# Reading a nanobody's interface with a monooxygenase family protein

The starting design is a 114-residue nanobody that rests its three binding loops, CDR1 to CDR3, on a helix and neighboring loops of an antibiotic biosynthesis monooxygenase family protein from Actinomycetes.

Target: MRGVFVIVYLRAPRGDRRAVRAAYRRISWVNEAVPGLLRAELLTDEADPDRMALLSEWVDLPAFRAWQSGPDHEGGKKNSALRDYQDRSHGPHYVVYRQDGVDDADRPA

Starting nanobody: QVQLQESGGGLVQAGGSLRLSCAASGSITSDAVMGWYRQAPGKQREFVAISTSERTYYAGSVKGRFTISRDNAKNTVYLQMNSLEPEDTAVYYCNVFQNGKAYWGQGTQVTVSA

Predicted starting complex, target first:
């Protein structure tokens, strides 16, 4: 079964990860179950102490999009504490990957 | 904005079957996740099954015995429960998750007697 991984890029000013951790604890999935969310991890870049990432794994893309939501979600995210720590220095502040089926590839036509 | 009504619960002997239905009213998006959860006395509510617009997913304890399905024209989700065991005794809750918000039904009791 192939899931979806979402990586949110974050920046902790001067390496102060406590502020980012506090903001993470206010994300909705910390306070209530979200269907199809398999796991979430807050990560620190070993090479750059100012950089962090939020990794989440989802059963599929529709499950993630139901959480991410449409126009109402955009307005409802105005109080997200992680917004202040989004890192756009190397591109968009998040990316979405589908797990690659290493064993599925290369079937003959 | 979404209201949910479960039906189909009841008392059944072990080995029997039941079919739960959940009718949703209101606006249901194409990316809605619909599902079933259950709570036995003294236990936490636990995942049973969900249906996204693409696939279905089951808890290990019910896989092969329970089948979730949905009728998008009627905004209804079903749970066919076969080979029921006393451990399946619980209140079963319908859930719709969309636009970052969860909607829950009031629950329907399923009791499986030995």
């Amino acid at each position: 079964m192939r899931g979806v991984f979402v990586i949110v890029y974050l920046r902790a000013p001067r390496g102060d990860r406590r502020a980012v951790r506090a903001a993470y604890r206010r994300i909705s999935w910390v306070n209530e179950a979200v269907p199809g969310l398999l796991r979430a991890e807050l990560l620190t870049d070993e090479a750059d102490p100012d950089r962090m990432a939020l990794l989440s794994e989802w059963v599929d893309l529709p499950a993630f999009r139901a959480w991410q939501s449409g126009p109402d979600h955009e307005g409802g995210k105005k109080n997200s504490a992680l917004r202040d720590y989004q890192d756009r220095s190397h591109g968009p502040h998040y990316v979405v990957y589908r797990q690659d089926g290493v064993d599925d590839a290369d079937r003959p036509a | 904005q979404v209201q949910l009504q479960e039906s189909g619960g009841g008392l059944v002997q072990a080995g029997g079957s039941l079919r739960l239905s959940c009718a949703a009213s209101g606006s249901i998006t194409s990316d809605a996740v619909m599902g079933w959860y259950r709570q036995a006395p003294g236990k936490q509510r636990e995942f049973v099954a969900i249906s996204t617009s693409e696939r279905t997913y089951y808890a290990g304890s019910v896989k092969g015995r329970f089948t979730i399905s949905r009728d998008n024209a009627k905004n209804t989700v079903y749970l066919q429960m076969n080979s029921l065991e006393p451990e399946d005794t619980a209140v079963y809750y319908c859930n719709v998750f969309q636009n970052g918000k969860a909607y829950w039904g009031q629950g329907t009791q399923v009791t499986v007697s030995a």

None of these binders has been made or tested, so all structures and outcomes are predictions. Numbering is sequential along each chain and follows no antibody scheme.

The binder's Val33, Ile50 and Phe97 gather around target Pro35. Its Thr52 and Tyr57 hydrogen-bond to target Asp60, while its Asn99 and Gly100 bond backbone to backbone with target Ala66. Each step alters the reference, meaning the best binder so far.

## Step 1: Ile50Leu, Thr52Ile, Tyr57Trp

Ile50 touches target Pro35, and Thr52 and Tyr57 bond to target Asp60. Is replacing them a gain or a loss for binding?

Seemingly a large loss, with no reliable pose predicted. Removing both hydroxyls near the aspartate may be responsible.

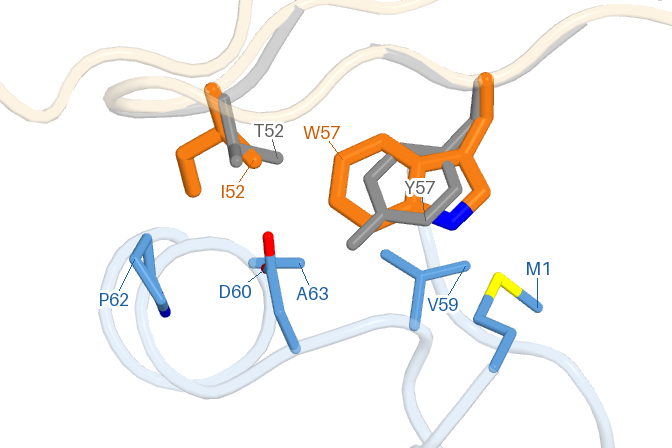
Tyr57Trp and Thr52Ile overlaid on the earlier pose near target Val59 and Asp60, with old side chains gray, new ones orange and target residues blue. In every panel, a dashed line is a polar contact in that particular model; the description keeps to bonds found in a majority of the models.

## Step 2: Gln98Thr, Gly100Ile

Binder Gln98 grazes target Ala66, Gly100's backbone partner. Does this variant hold on more tightly?

Seemingly not; its predicted grip loosens greatly. No convincing pose emerges, perhaps because the loop needs glycine's flexibility.

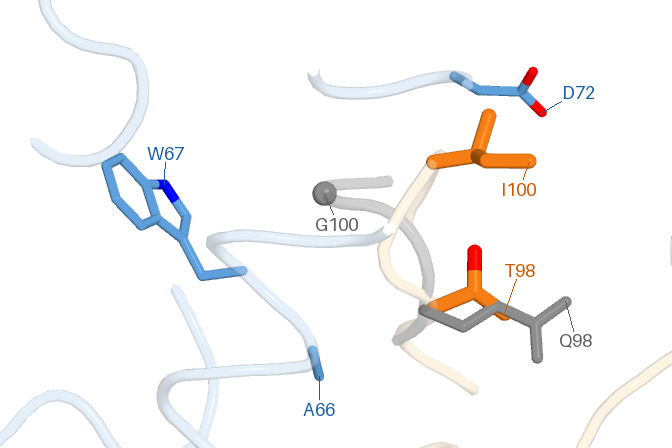
Gly100Ile and Gln98Thr overlaid on the earlier pose near target Ala66 and Trp67.

## Step 3: Asp31Ile, Asn99Asp, Lys101Arg

Asp31 brushes the target helix, Asn99 bonds to its Ala66, and Lys101 has no lasting contact. What happens to binding?

It likely goes down. Ile31 meets target Arg65, and Asp99 adds a hydrogen bond to target Ser69, so the contacts do not explain the decline.

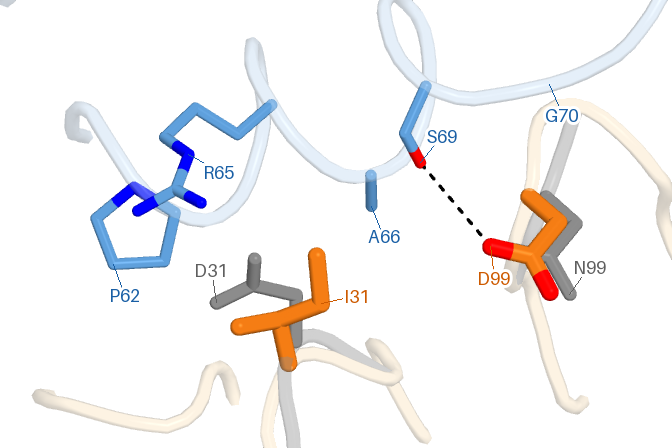
Asn99Asp and Asp31Ile beside target Arg65, Ala66 and Ser69.

## Step 4: Arg55Ser, Asn99Ser, Ala102His

Arg55 skims target Met1, Arg2 and Asp60; Asn99 bonds to target Ala66; Ala102 lacks a steady partner. Would you expect a gain or a loss?

A gain is predicted, and this becomes the reference. Ser55 grazes target Asp60, Ser99 keeps the backbone bond, and His102 lies against target Glu32 and Pro35 while bonding to target Ala33's backbone. Binder Glu54 gains contact with target Asp60 and a salt bridge to target Arg98. The wider interface plausibly helps, though no substitution earns sole credit.

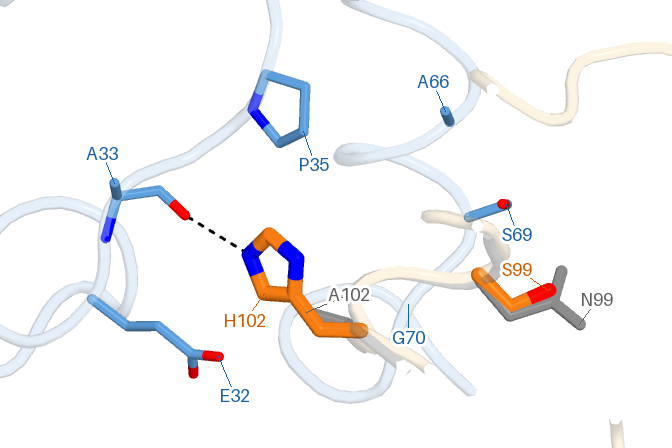
Asn99Ser and Ala102His beside target Glu32, Ala33, Pro35 and Ala66.

## Step 5: Thr52Tyr, Tyr57Trp, Gly100Gln

Thr52 and Tyr57 hold target Asp60, and Gly100 holds target Ala66. Do larger residues tighten the grip?

Seemingly not; predicted binding falls sharply, without a dependable pose. Crowding at either patch could explain it.

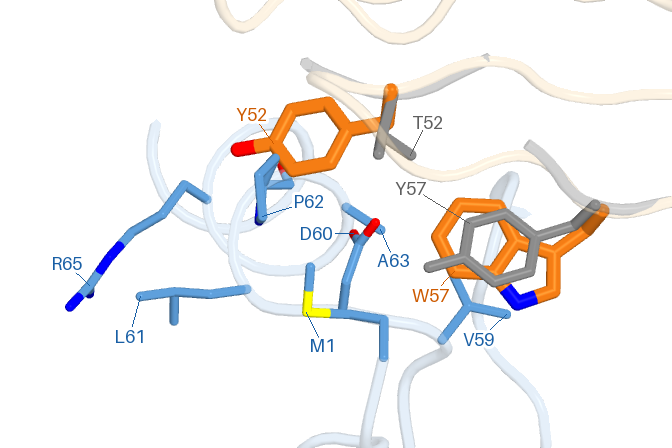
Tyr57Trp and Thr52Tyr beside target Val59, Asp60 and Pro62.

## Step 6: Phe97Tyr, Gly100Leu

Phe97 nestles among target Val34, Pro35, Ala66 and Trp67, and Gly100 bonds to that alanine. How does binding respond?

It likely drops steeply, and the pose is uncertain. A hydroxyl may suit this nonpolar patch poorly, or leucine may strain the loop.

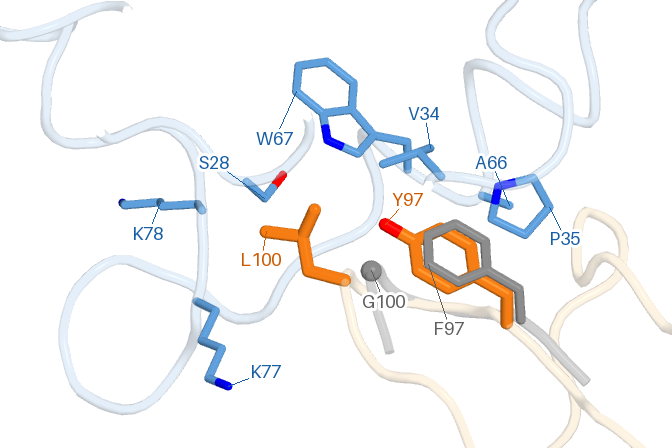
Phe97Tyr and Gly100Leu beside target Val34, Pro35, Ala66 and Trp67.

## Step 7: Thr52Lys, Glu54Gln, Ser99Trp

Thr52 bonds to target Asp60, Glu54 sits near that like charge while pairing with target Arg98, and Ser99 bonds to target Ala66. Is this a gain or a loss?

Seemingly a heavy loss, with no trustworthy pose computed. Added bulk and losing the salt bridge may outweigh any relief from repulsion.

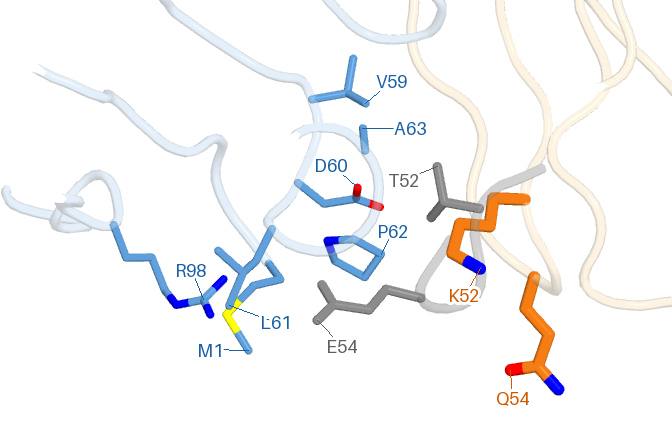
Thr52Lys and Glu54Gln beside target Asp60, Pro62 and Arg98.

## Step 8: Ser99Asp, Lys101Arg, His102Gln

Ser99 bonds to target Ala66, Lys101 is unengaged, and His102 meets target Glu32, Ala33 and Pro35. Does the variant hold tighter?

Seemingly not; its predicted grip stays similar, and the reference stands. Gln102 retains target Ala33 and Pro35, Asp99 adds a bond to target Ser69, and binder Asp31 pairs with target Arg65. Binder Val33 and Ile50 leave target Pro35, possibly offsetting the gains.

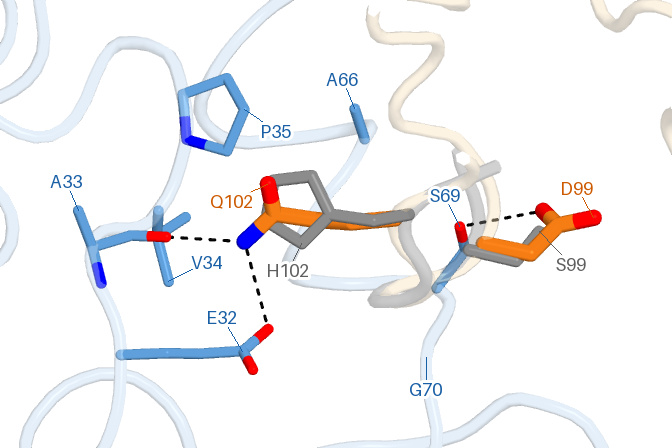
His102Gln and Ser99Asp beside target Ala33, Pro35 and Ser69.

## Step 9: Tyr58Pro, Lys101Arg

Neither Tyr58 nor Lys101 consistently touches the target. What happens to binding?

It likely goes up, and this variant becomes the reference. Neither new residue makes steady contact, leaving the gain unexplained, though proline might stiffen the backbone beside binder Tyr57.

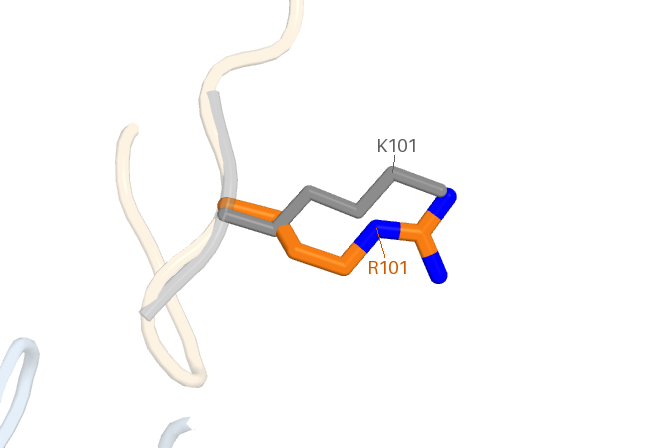
Lys101Arg, with no target residue close enough to draw.

## Step 10: Tyr57Phe, Phe97Pro, His102Trp

Tyr57 bonds to target Val59 and Asp60, Phe97 fills the nonpolar patch, and His102 bonds to target Ala33. Do you foresee a gain or a loss?

A large loss is predicted, and the pose shifts. Phe57 meets target Gly36, Leu38 and Val59 without hydrogen bonds, Pro97 keeps only target Ala66, and Trp102 moves to target Pro71. Several anchors probably fail together.

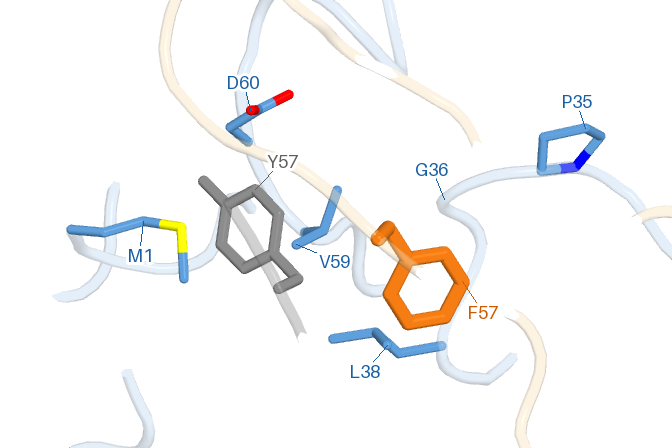
Tyr57Phe beside target Gly36, Leu38, Val59 and Asp60.

## Step 11: Asp31Arg, Thr56Tyr

Asp31 now rests against target Arg65, while Thr56 has no regular partner. Does the hold strengthen?

Seemingly not; the modelled grip weakens greatly. Arg31 only skims the helix, Tyr56 finds no partner, and binder His102 loses target Glu32. Repulsion between the two arginines is a plausible cause.

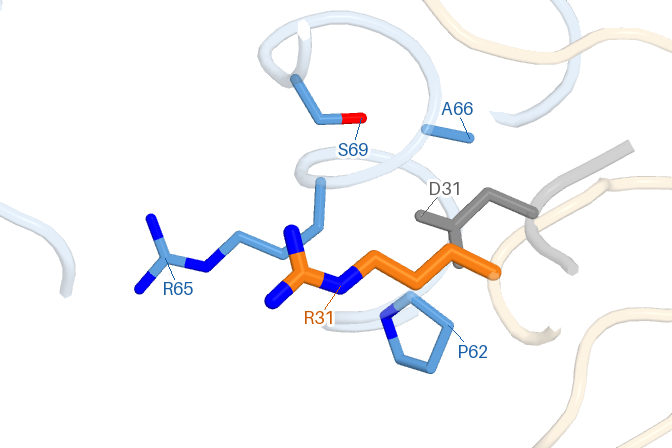
Asp31Arg beside target Pro62, Arg65, Ala66 and Ser69.

## Step 12: Phe97Glu, Ser99Phe

Phe97 occupies the nonpolar patch, and Ser99 bonds to target Ala66. Where does binding go?

It likely goes far down, with no settled pose. Burying glutamate's charge among nonpolar groups is probably costly.

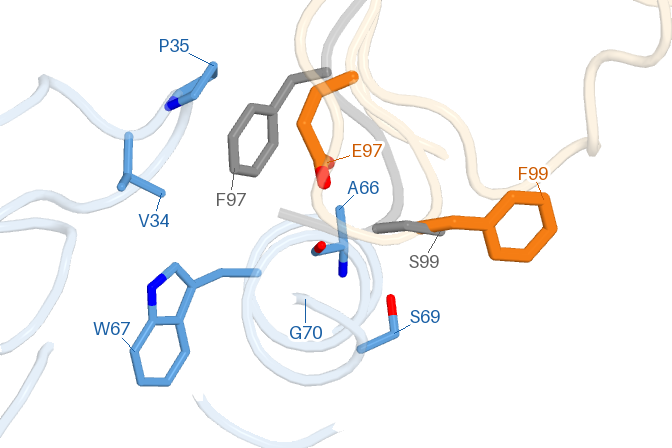
Phe97Glu and Ser99Phe overlaid on the earlier pose near target Pro35, Ala66 and Trp67.

## Step 13: Val33Thr, Thr52Glu, Ser99Asn

Val33 touches target Pro35, while Thr52 and Ser99 bond to target Asp60 and Ala66, respectively. Is it a gain or a loss, in your view?

A severe loss is predicted, in a different pose. Thr33 loses steady contact, Glu52 pairs with target Arg88, and Asn99 bonds to target Arg65. The target's Asp60 may repel the new glutamate.

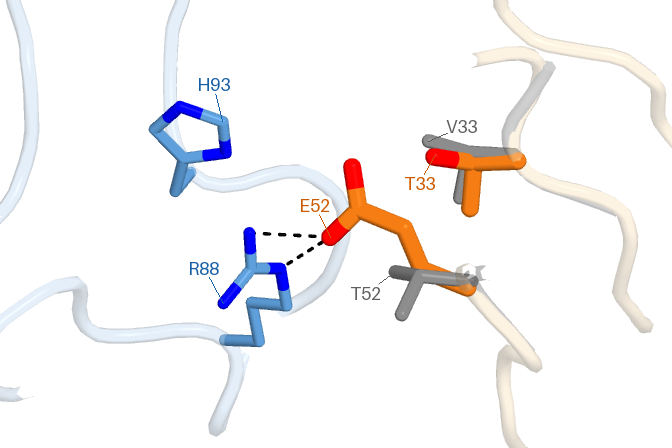
Thr52Glu and Val33Thr, with the old binder overlaid on the new pose near target Arg88 and His93.

## Step 14: Ser55Arg, Ser99Asn, His102Ala

Ser55 touches target Met1, Ser99 bonds to target Ala66, and His102 engages the loop around target Ala33. Is the grip any firmer?

Seemingly not; reversing step 4 leaves predicted binding far weaker. Arg55 still touches target Met1 and Asn99 adds bonds to target Ser69, but Ala102 loses contact and binder Glu54 loses its salt bridge. Those losses apparently dominate.

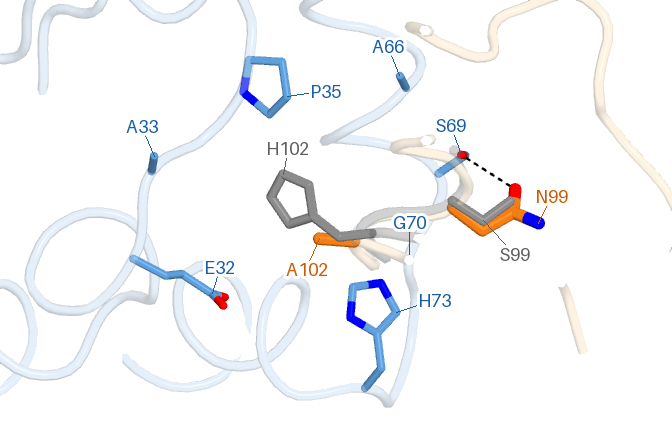
Ser99Asn and His102Ala beside target Ala33, Pro35, Ala66 and Ser69.

## Step 15: Val33Ala, Tyr57Val, Ser99Arg

Val33 touches target Pro35; Tyr57 spans target Met1, Val59 and Asp60; Ser99 bonds to target Ala66. What becomes of binding?

It likely goes down. Ala33 scarcely reaches target Pro35, and Val57 only rests on target Val59. Arg99 keeps the backbone bond and touches target Ser69, apparently too little to compensate.

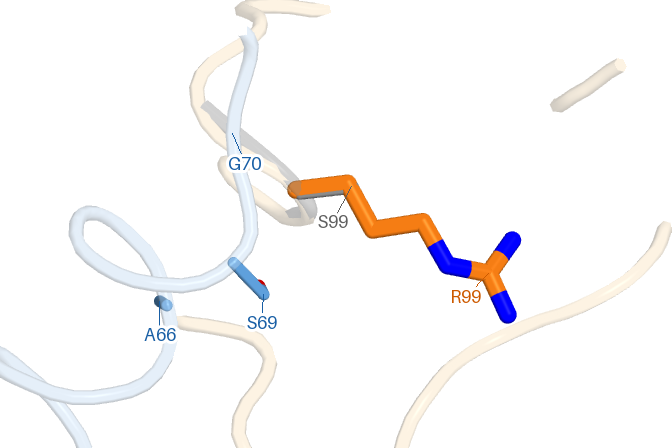
Ser99Arg beside target Ala66, Ser69 and Gly70.

## Step 16: Phe97Leu, Ser99Gly, Gly100Asp

Phe97 covers the nonpolar patch, while Ser99 and Gly100 bond to target Ala66. Would you call this a gain or a loss?

Seemingly a large loss, with no credible pose predicted. Losing the ring, reshaping the loop, or both could be responsible.

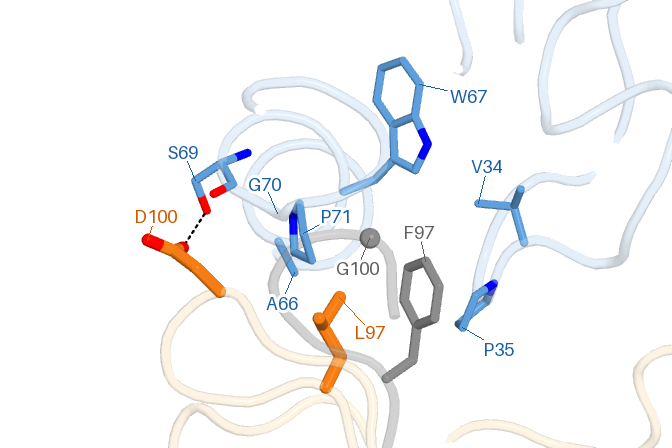
Phe97Leu and Gly100Asp beside target Pro35, Ala66 and Trp67.

## What this target wants from a binder

The best design comes from step 9 and carries Arg55Ser, Tyr58Pro, Asn99Ser, Lys101Arg and Ala102His. It is predicted to bind far better than the start, with moderate confidence in its interface.

Final nanobody: QVQLQESGGGLVQAGGSLRLSCAASGSITSDAVMGWYRQAPGKQREFVAISTSESTYPAGSVKGRFTISRDNAKNTVYLQMNSLEPEDTAVYYCNVFQSGRHYWGQGTQVTVSA

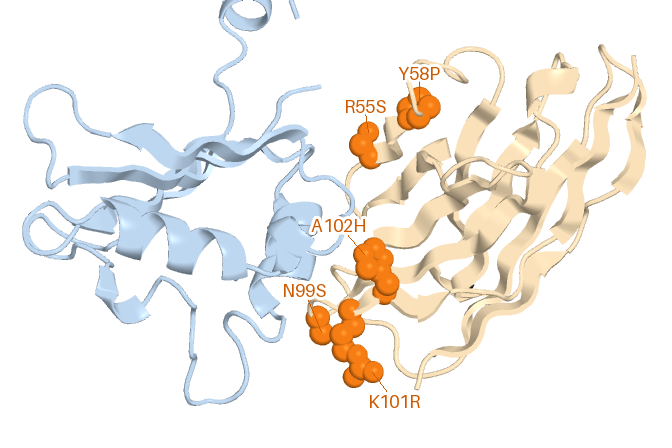
The final complex, with the target pale blue, the binder pale orange and side chains that differ from the start as orange spheres.

The predictions favor nonpolar binder residues around target Pro35: Val33, Ile50 and the aromatic Phe97. At target Asp60 they favor the hydroxyl-bearing Thr52 and Tyr57, with binder Glu54 reaching target Arg98.

In CDR3, they favor glycine at 100, backbone bonds from 99 and 100 to target Ala66, and a hydrogen-bond donor such as histidine or glutamine at 102. Small serines at 55 and 99 accompany one predicted gain, and Pro58 with Arg101 the other.

They argue against bulk or charge at binder position 52, polarity at 97, any side chain at 100, and positive charge facing target Arg65. Because the substitutions come in groups, each preference remains an inference.